# Reading the interface of a minibinder for an MmcQ/YjbR family protein

The starting design was a helical minibinder of 81 residues, modelled against a bacterial MmcQ/YjbR family DNA-binding protein. All structures and binding outcomes here came from computation, and none was measured.

Target sequence: MTFDEVRQIVLAWRGVEEGTSYGTPALKVRRKILARLREDGDTLVVKGVGPDERAWLIESEPDVYYVTDHYVGWPIVLVRLSAASPDAVTNLLRREWEAIVPAKWREAGDAS

Starting binder sequence: SILEEFVAKTLSFAPPELLDKLKAAIRNGDKKEADALFKEADKKAKTDKEKRLVKMASLGYKLYRSGRISESNLRAFMRRQ

This is the structural model for those sequences.
């Protein structure tokens, strides 16, 4: 998938806006970074992914998921969008959105 | 179910009776029984690869049940096996 496809999916969610972070595109909700695009134009920095889950993802699909020493101490996974499944990326971002927003935004009509 | 497929494929080295019990526990939603059976599978794992497969199966089960990973993640893992 591409960042344009990520943008189209995620901007439809309540409160999501596009901005920048460190000079590259970022998707934000309630002024918190949901995800940012790295300088290569293909790697998405995804938050809310703990070390056990990250290790599982990397083991399962090392061509899609990785981490660098800069990020290893943070709950972050790096995702190569060109190799990634749209459903997998959407699930990761939806989880972080749900962790940021008020519970009432996650009502059945908004949770789909 | 995708979760039963995932566990059966990942732990294909395990005794058939253990796999049958584990699939039943998953089908019944019996988390405590599933956790106990993953521990039994770990005791039967003899190689480093088999121990990693038990760890991946156990953690993949927990992540999927909690909604942290999707069916596509499980299928991608299964394709690599």
């Amino acid at each position: 998938m591409t960042f344009d496809e990520v943008r189209q999916i995620v901007l439809a969610w309540r409160g999501v806006e596009e901005g920048t972070s460190y000079g590259t595109p970022a998707l934000k909700v309630r002024r918190k970074i949901l995800a940012r695009l790295r300088e290569d134009g293909d790697t998405l920095v995804v938050k809310g992914v703990g070390p056990d889950e990250r290790a599982w993802l990397i083991e399962s699909e090392p061509d899609v998921y990785y981490v660098t020493d800069h990020y290893v101490g943070w709950p972050i996974v790096l995702v190569r969008l060109s190799a990634a499944s749209p459903d997998a990326v959407t699930n990761l971002l939806r989880r972080e959105w749900e962790a940021i927003v008020p519970a009432k935004w996650r009502e059945a009509g908004d949770a789909s | 179910s995708i979760l039963e497929e995932f566990v059966a494929k990942t732990l294909s080295f395990a005794p058939p009776e253990l796999l049958d019990k584990l699939k039943a526990a998953i089908r019944n939603g019996d988390k405590k029984e599933a956790d106990a059976l993953f521990k039994e599978a770990d005791k039967k794992a003899k190689t480093d690869k088999e121990k990693r497969l038990v760890k991946m199966a156990s953690l993949g089960y927990k992540l999927y049940r909690s909604g942290r990973i999707s069916e596509s993640n499980l299928r991608a893992f299964m394709r690599r096996q």

The binder presented helices 4 and 5, and the loop between them, to a largely helical patch of the target. Binder residues F6, M56, L59, L63, I69, N73, L74 and F77 gathered around target W56. At the edges, binder R68 formed a salt bridge with target E53, while binder A76 and R80 lay against target E61 and P62, respectively. Every replacement below was made in the binder.

## F77R

With F77R, predicted affinity rose sharply above that of the starting design. The phenylalanine, on helix 5, had rested against target W56 and S60. Arginine kept those contacts and added a salt bridge to target E59, along with hydrogen bonds to S60 and the W56 backbone. Hydrogen bonds around binder G67, R68 and R80 also rearranged.

Arginine probably suited this spot because its long stem can lie against a ring while its charged tip reaches an acid. This became the best design so far.

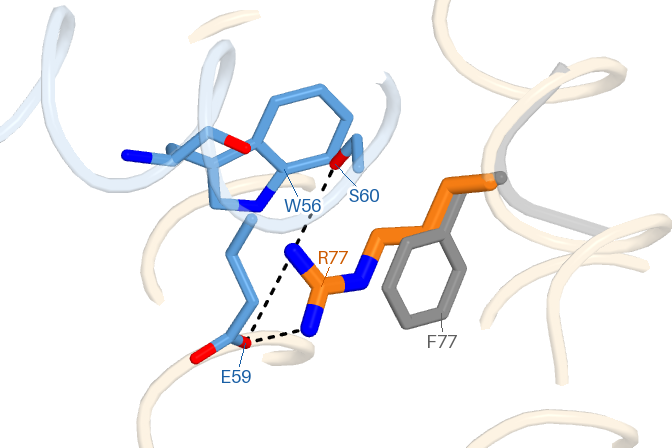
F77R beside target W56, E59 and S60, with the old side chain in gray, the new one in orange and target residues in blue. Here and below, any dashes link polar atoms that lie close in one sampled model; only those that persist from model to model count as bonds in the text.

## R52K+R79K

R52K+R79K raised computed binding again. On helix 4, binder R52 had formed a salt bridge with target E59; lysine preserved it and also settled against that glutamate. Position 79, on helix 5, had no lasting target contact with either side chain, and binder R77 lost its hydrogen bond to target S60.

The contacts suggest position 52 as the likelier source of the gain, but neither replacement was tested alone. Both were carried forward.

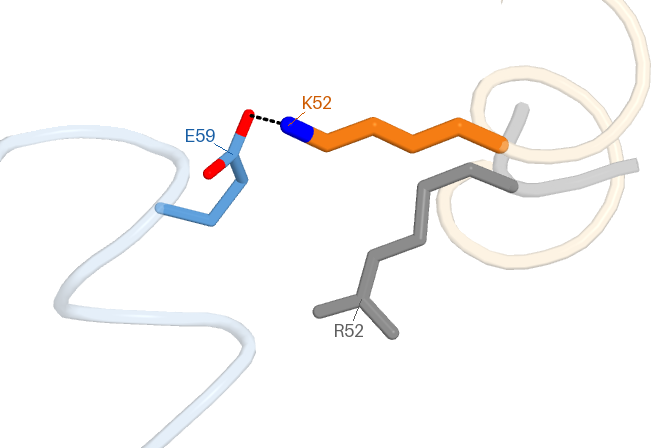
R52K next to target E59.

## K52L

K52L scored far below the best design so far in predicted binding. Leucine cannot form lysine's salt bridge to target E59, and it made no steady contact with the target. Binder M56 also lost its contact with E59 and its backbone hydrogen bond to target W56. New hydrogen bonds from binder N73 evidently did not compensate. A positive charge at position 52 appeared valuable, and lysine stayed.

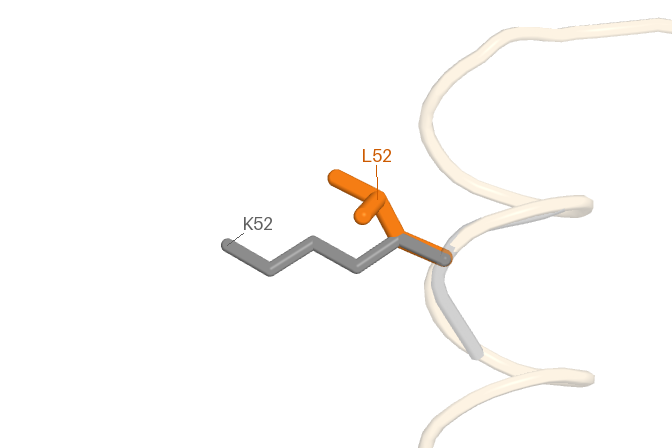
K52L, with the old binder overlaid on the new pose and no target residue near enough to draw.

## M56F+G67I

The M56F+G67I design was expected to be a much weaker binder. Binder M56, on helix 4, had lain against target W56 and E59, and G67, in the loop, had made backbone hydrogen bonds to target N91 and R95. The variant could not be placed reliably, so its contacts were unknown.

A rigid ring may have crowded the methionine's space, or a branched side chain may have strained the loop. The effects could not be separated, and neither replacement was kept.

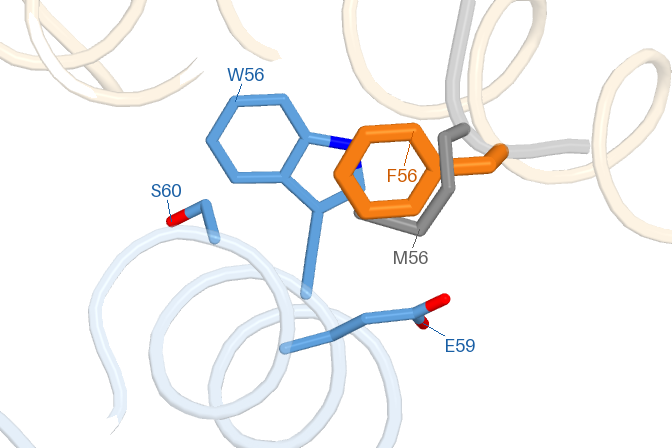
M56F with target W56, E59 and S60.

## L59M

Predicted affinity fell with L59M. Like the leucine on helix 4, methionine touched target D52 and W56, and binder R80 even gained a hydrogen bond to the target S60 backbone. These contacts did not explain the decline, though leucine's shape may simply have fitted better. Leucine was retained.

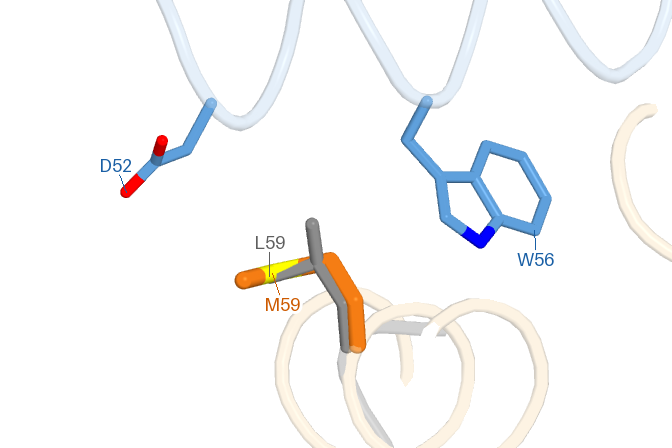
L59M near target D52 and W56.

## F6W

F6W sent computed binding down steeply. Both rings reached from helix 1 to target W56, but with tryptophan, binder N73 lost its contact with W56 and binder R77 lost its salt bridge to target E59. Hydrogen bonds shifted too. The larger ring plausibly disturbed its neighbours, so merely touching the same target residue was not enough. F6 remained.

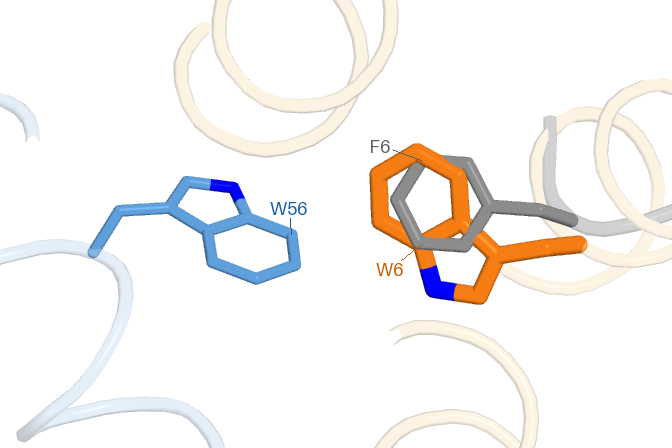
F6W alongside target W56.

## A76H

A76H was expected to bind more weakly than the best design so far. Histidine kept the alanine's contact with target E61 and added a hydrogen bond to it. Further along helix 5, however, R77 lost its salt bridge to target E59, and R80 lost contacts with the E59 backbone and S60. The extra bulk may have cost more than the new bond returned, and alanine was kept.

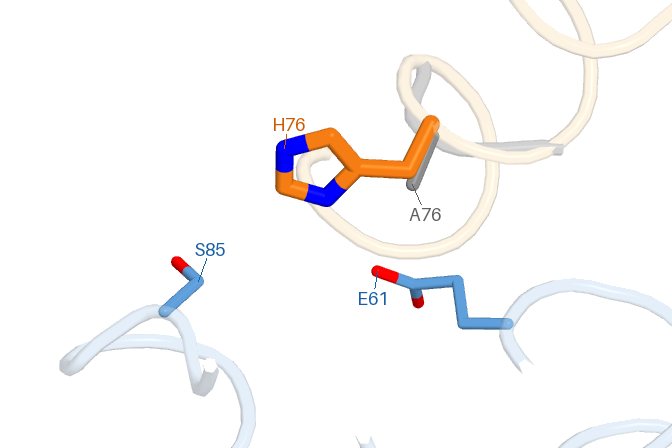
A76H with target E61 and S85.

## G67A+R77K

With G67A+R77K, predicted affinity dropped a long way. Alanine at loop position 67 held the backbone hydrogen bond to target N91 but lost the one to R95. Lysine at 77 still touched target S60, yet gave up arginine's contact with W56 and salt bridge to E59.

Lysine thus did not reproduce arginine's contacts, despite having the same charge. Either replacement could have driven the fall, and both were discarded.

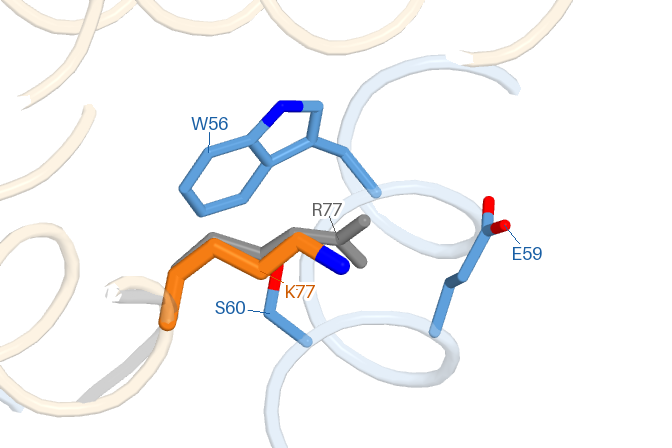
R77K beside target W56, E59 and S60.

## L63V

Computed binding went down sharply for L63V. Binder L63, on helix 4, had nestled against target E53 and W56, whereas the valine design had no trustworthy placement. Valine is shorter and less favourable in helices, so it may have failed to fill or support this spot. Leucine stayed.

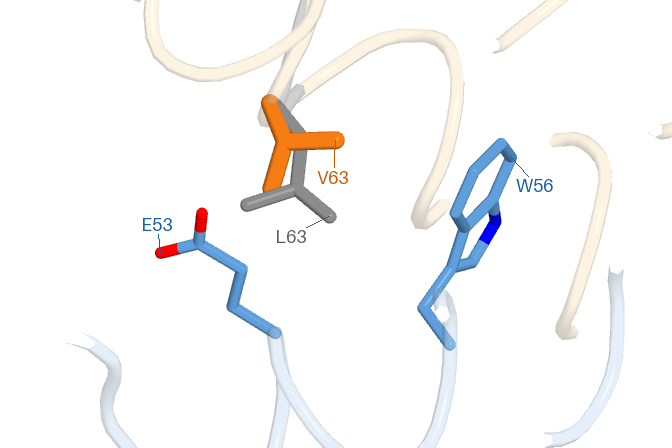
L63V overlaid on the earlier design's pose, with target E53 and W56.

## I69V

I69V left predicted affinity essentially unchanged. This loop position touched target W56 with either side chain, suggesting that isoleucine's extra carbon contributed little. The best design so far kept I69.

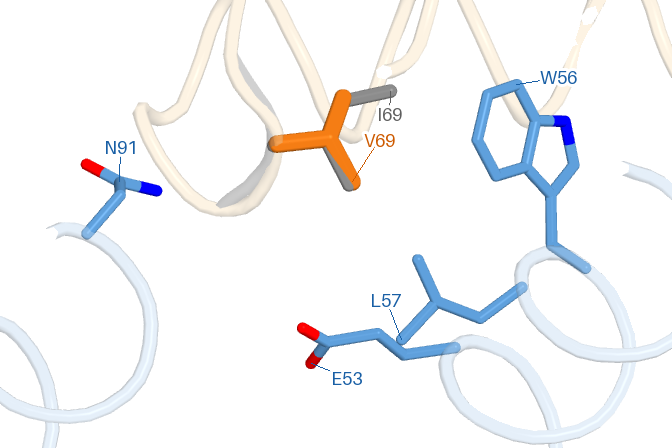
I69V among target E53, W56, L57 and N91.

## R77F

Restoring phenylalanine with R77F lowered computed binding. The ring still met target W56 and S60, but the salt bridge to E59 disappeared, and binder R80 moved its hydrogen bond from the backbone of target E59 to that of S60. This was consistent with arginine's advantage coming from its charged tip, and R77 was retained.

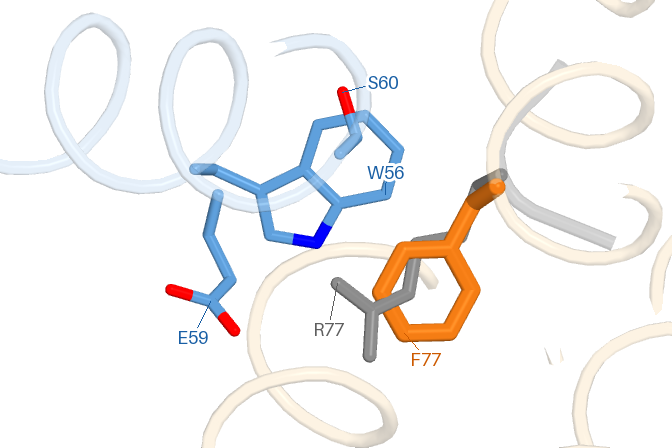
R77F with target W56, E59 and S60.

## L63M

L63M scored well below the best design so far, with a large loss of predicted affinity. Methionine maintained the contacts with target E53 and W56. Elsewhere, binder M56 lost touch with target E59, and binder R68 came close to the similarly charged target R95, although binder R77 gained hydrogen bonds. Those shifts suggested that a different shape at 63 unsettled the wider interface. The replacement was dropped.

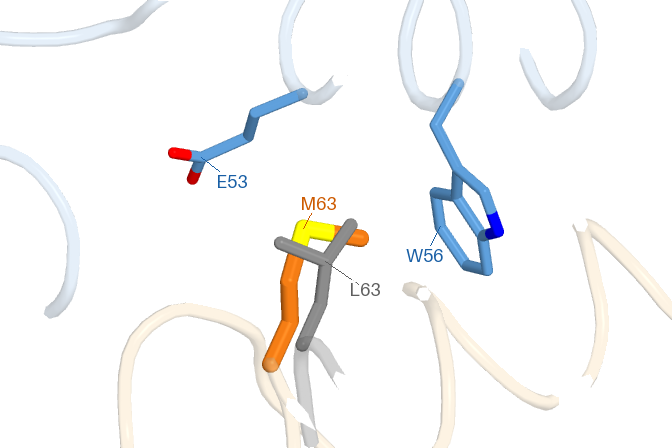
L63M near target E53 and W56.

## L63Y

L63Y was also expected to be a far weaker binder. No dependable arrangement emerged to compare with leucine's fit against target E53 and W56. Since smaller, more flexible and aromatic side chains had all fared badly, the position seemed to require leucine's particular shape. L63 was kept.

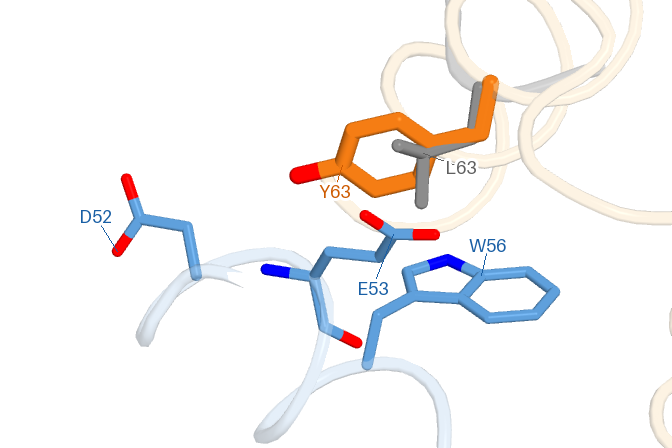
L63Y with target D52, E53 and W56.

## L59I

Predicted affinity declined with L59I. Isoleucine still touched target W56 but no longer reached D52. That loss could not be the whole story at this position, because methionine had kept both contacts and also fared worse. Leucine's branching pattern probably fitted best, and it remained.

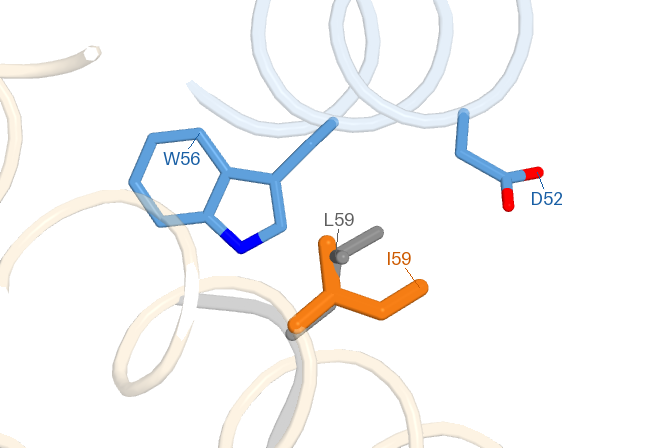
L59I beside target D52 and W56.

## S70V

S70V raised predicted affinity. The loop serine had only grazed target D87, A88 and N91, while valine sat firmly against them. Its methyl groups probably filled spare room beside A88 and the carbon portions of the polar neighbours. This became the best design so far.

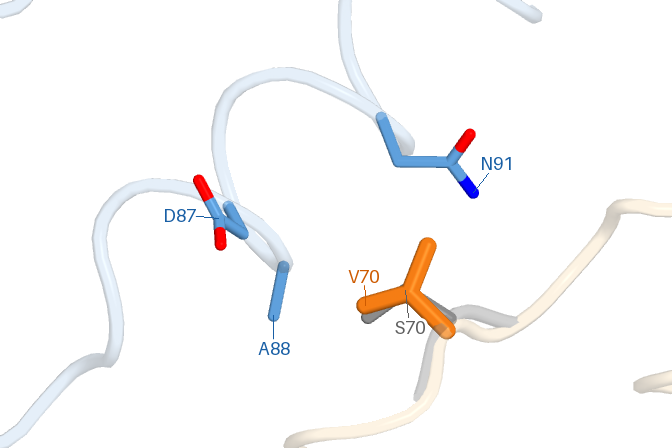
S70V against target D87, A88 and N91.

## R77F with V70 present

This time, R77F left computed binding about level. In the V70 design, arginine already lacked its salt bridge to target E59 and only leaned against W56 and S60, as phenylalanine did. The value of a side chain evidently depended on the rest of the design. R77 stayed.

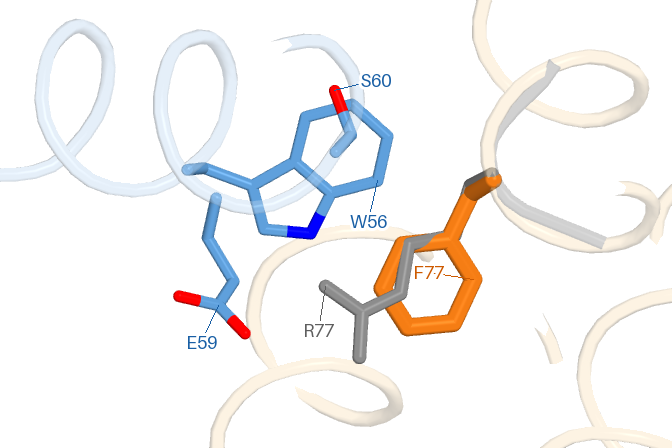
R77F in the V70 design, with target W56, E59 and S60.

## The final design

The best design overall carried R52K+S70V+F77R+R79K and was expected to be a much stronger binder than the start. Its interface was modelled with confidence.

Final binder sequence: SILEEFVAKTLSFAPPELLDKLKAAIRNGDKKEADALFKEADKKAKTDKEKKLVKMASLGYKLYRSGRIVESNLRARMKRQ

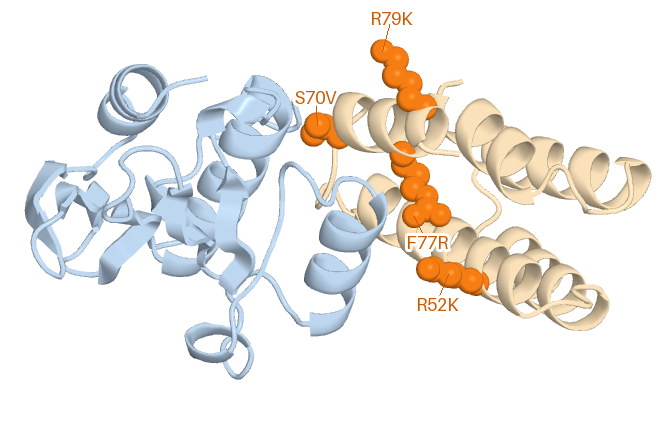
The whole final complex, with the target in pale blue, the binder in pale orange and side chains that differ from the start as orange spheres.

## What this target wants

The predictions favored a closely fitted, mostly nonpolar cradle for target W56, built from binder F6, M56, L59, L63, I69, N73 and L74. Leucine was preferred at 59 and especially at 63, while 69 tolerated valine.

Around that core, they favored a positive side chain at binder 52 facing target E59, and a small hydrophobic one at 70 against target D87, A88 and N91. Arginine at 77 helped when it reached target E59, but phenylalanine matched it once V70 was present. Binder R68 paired with target E53 in both the starting and final designs, though it was never varied.

The predictions argued against enlarging binder 6 or 76, reshaping either helix 4 leucine, or removing the charge at 52. Keeping binder M56 and G67 looked prudent, although both were changed only in combinations.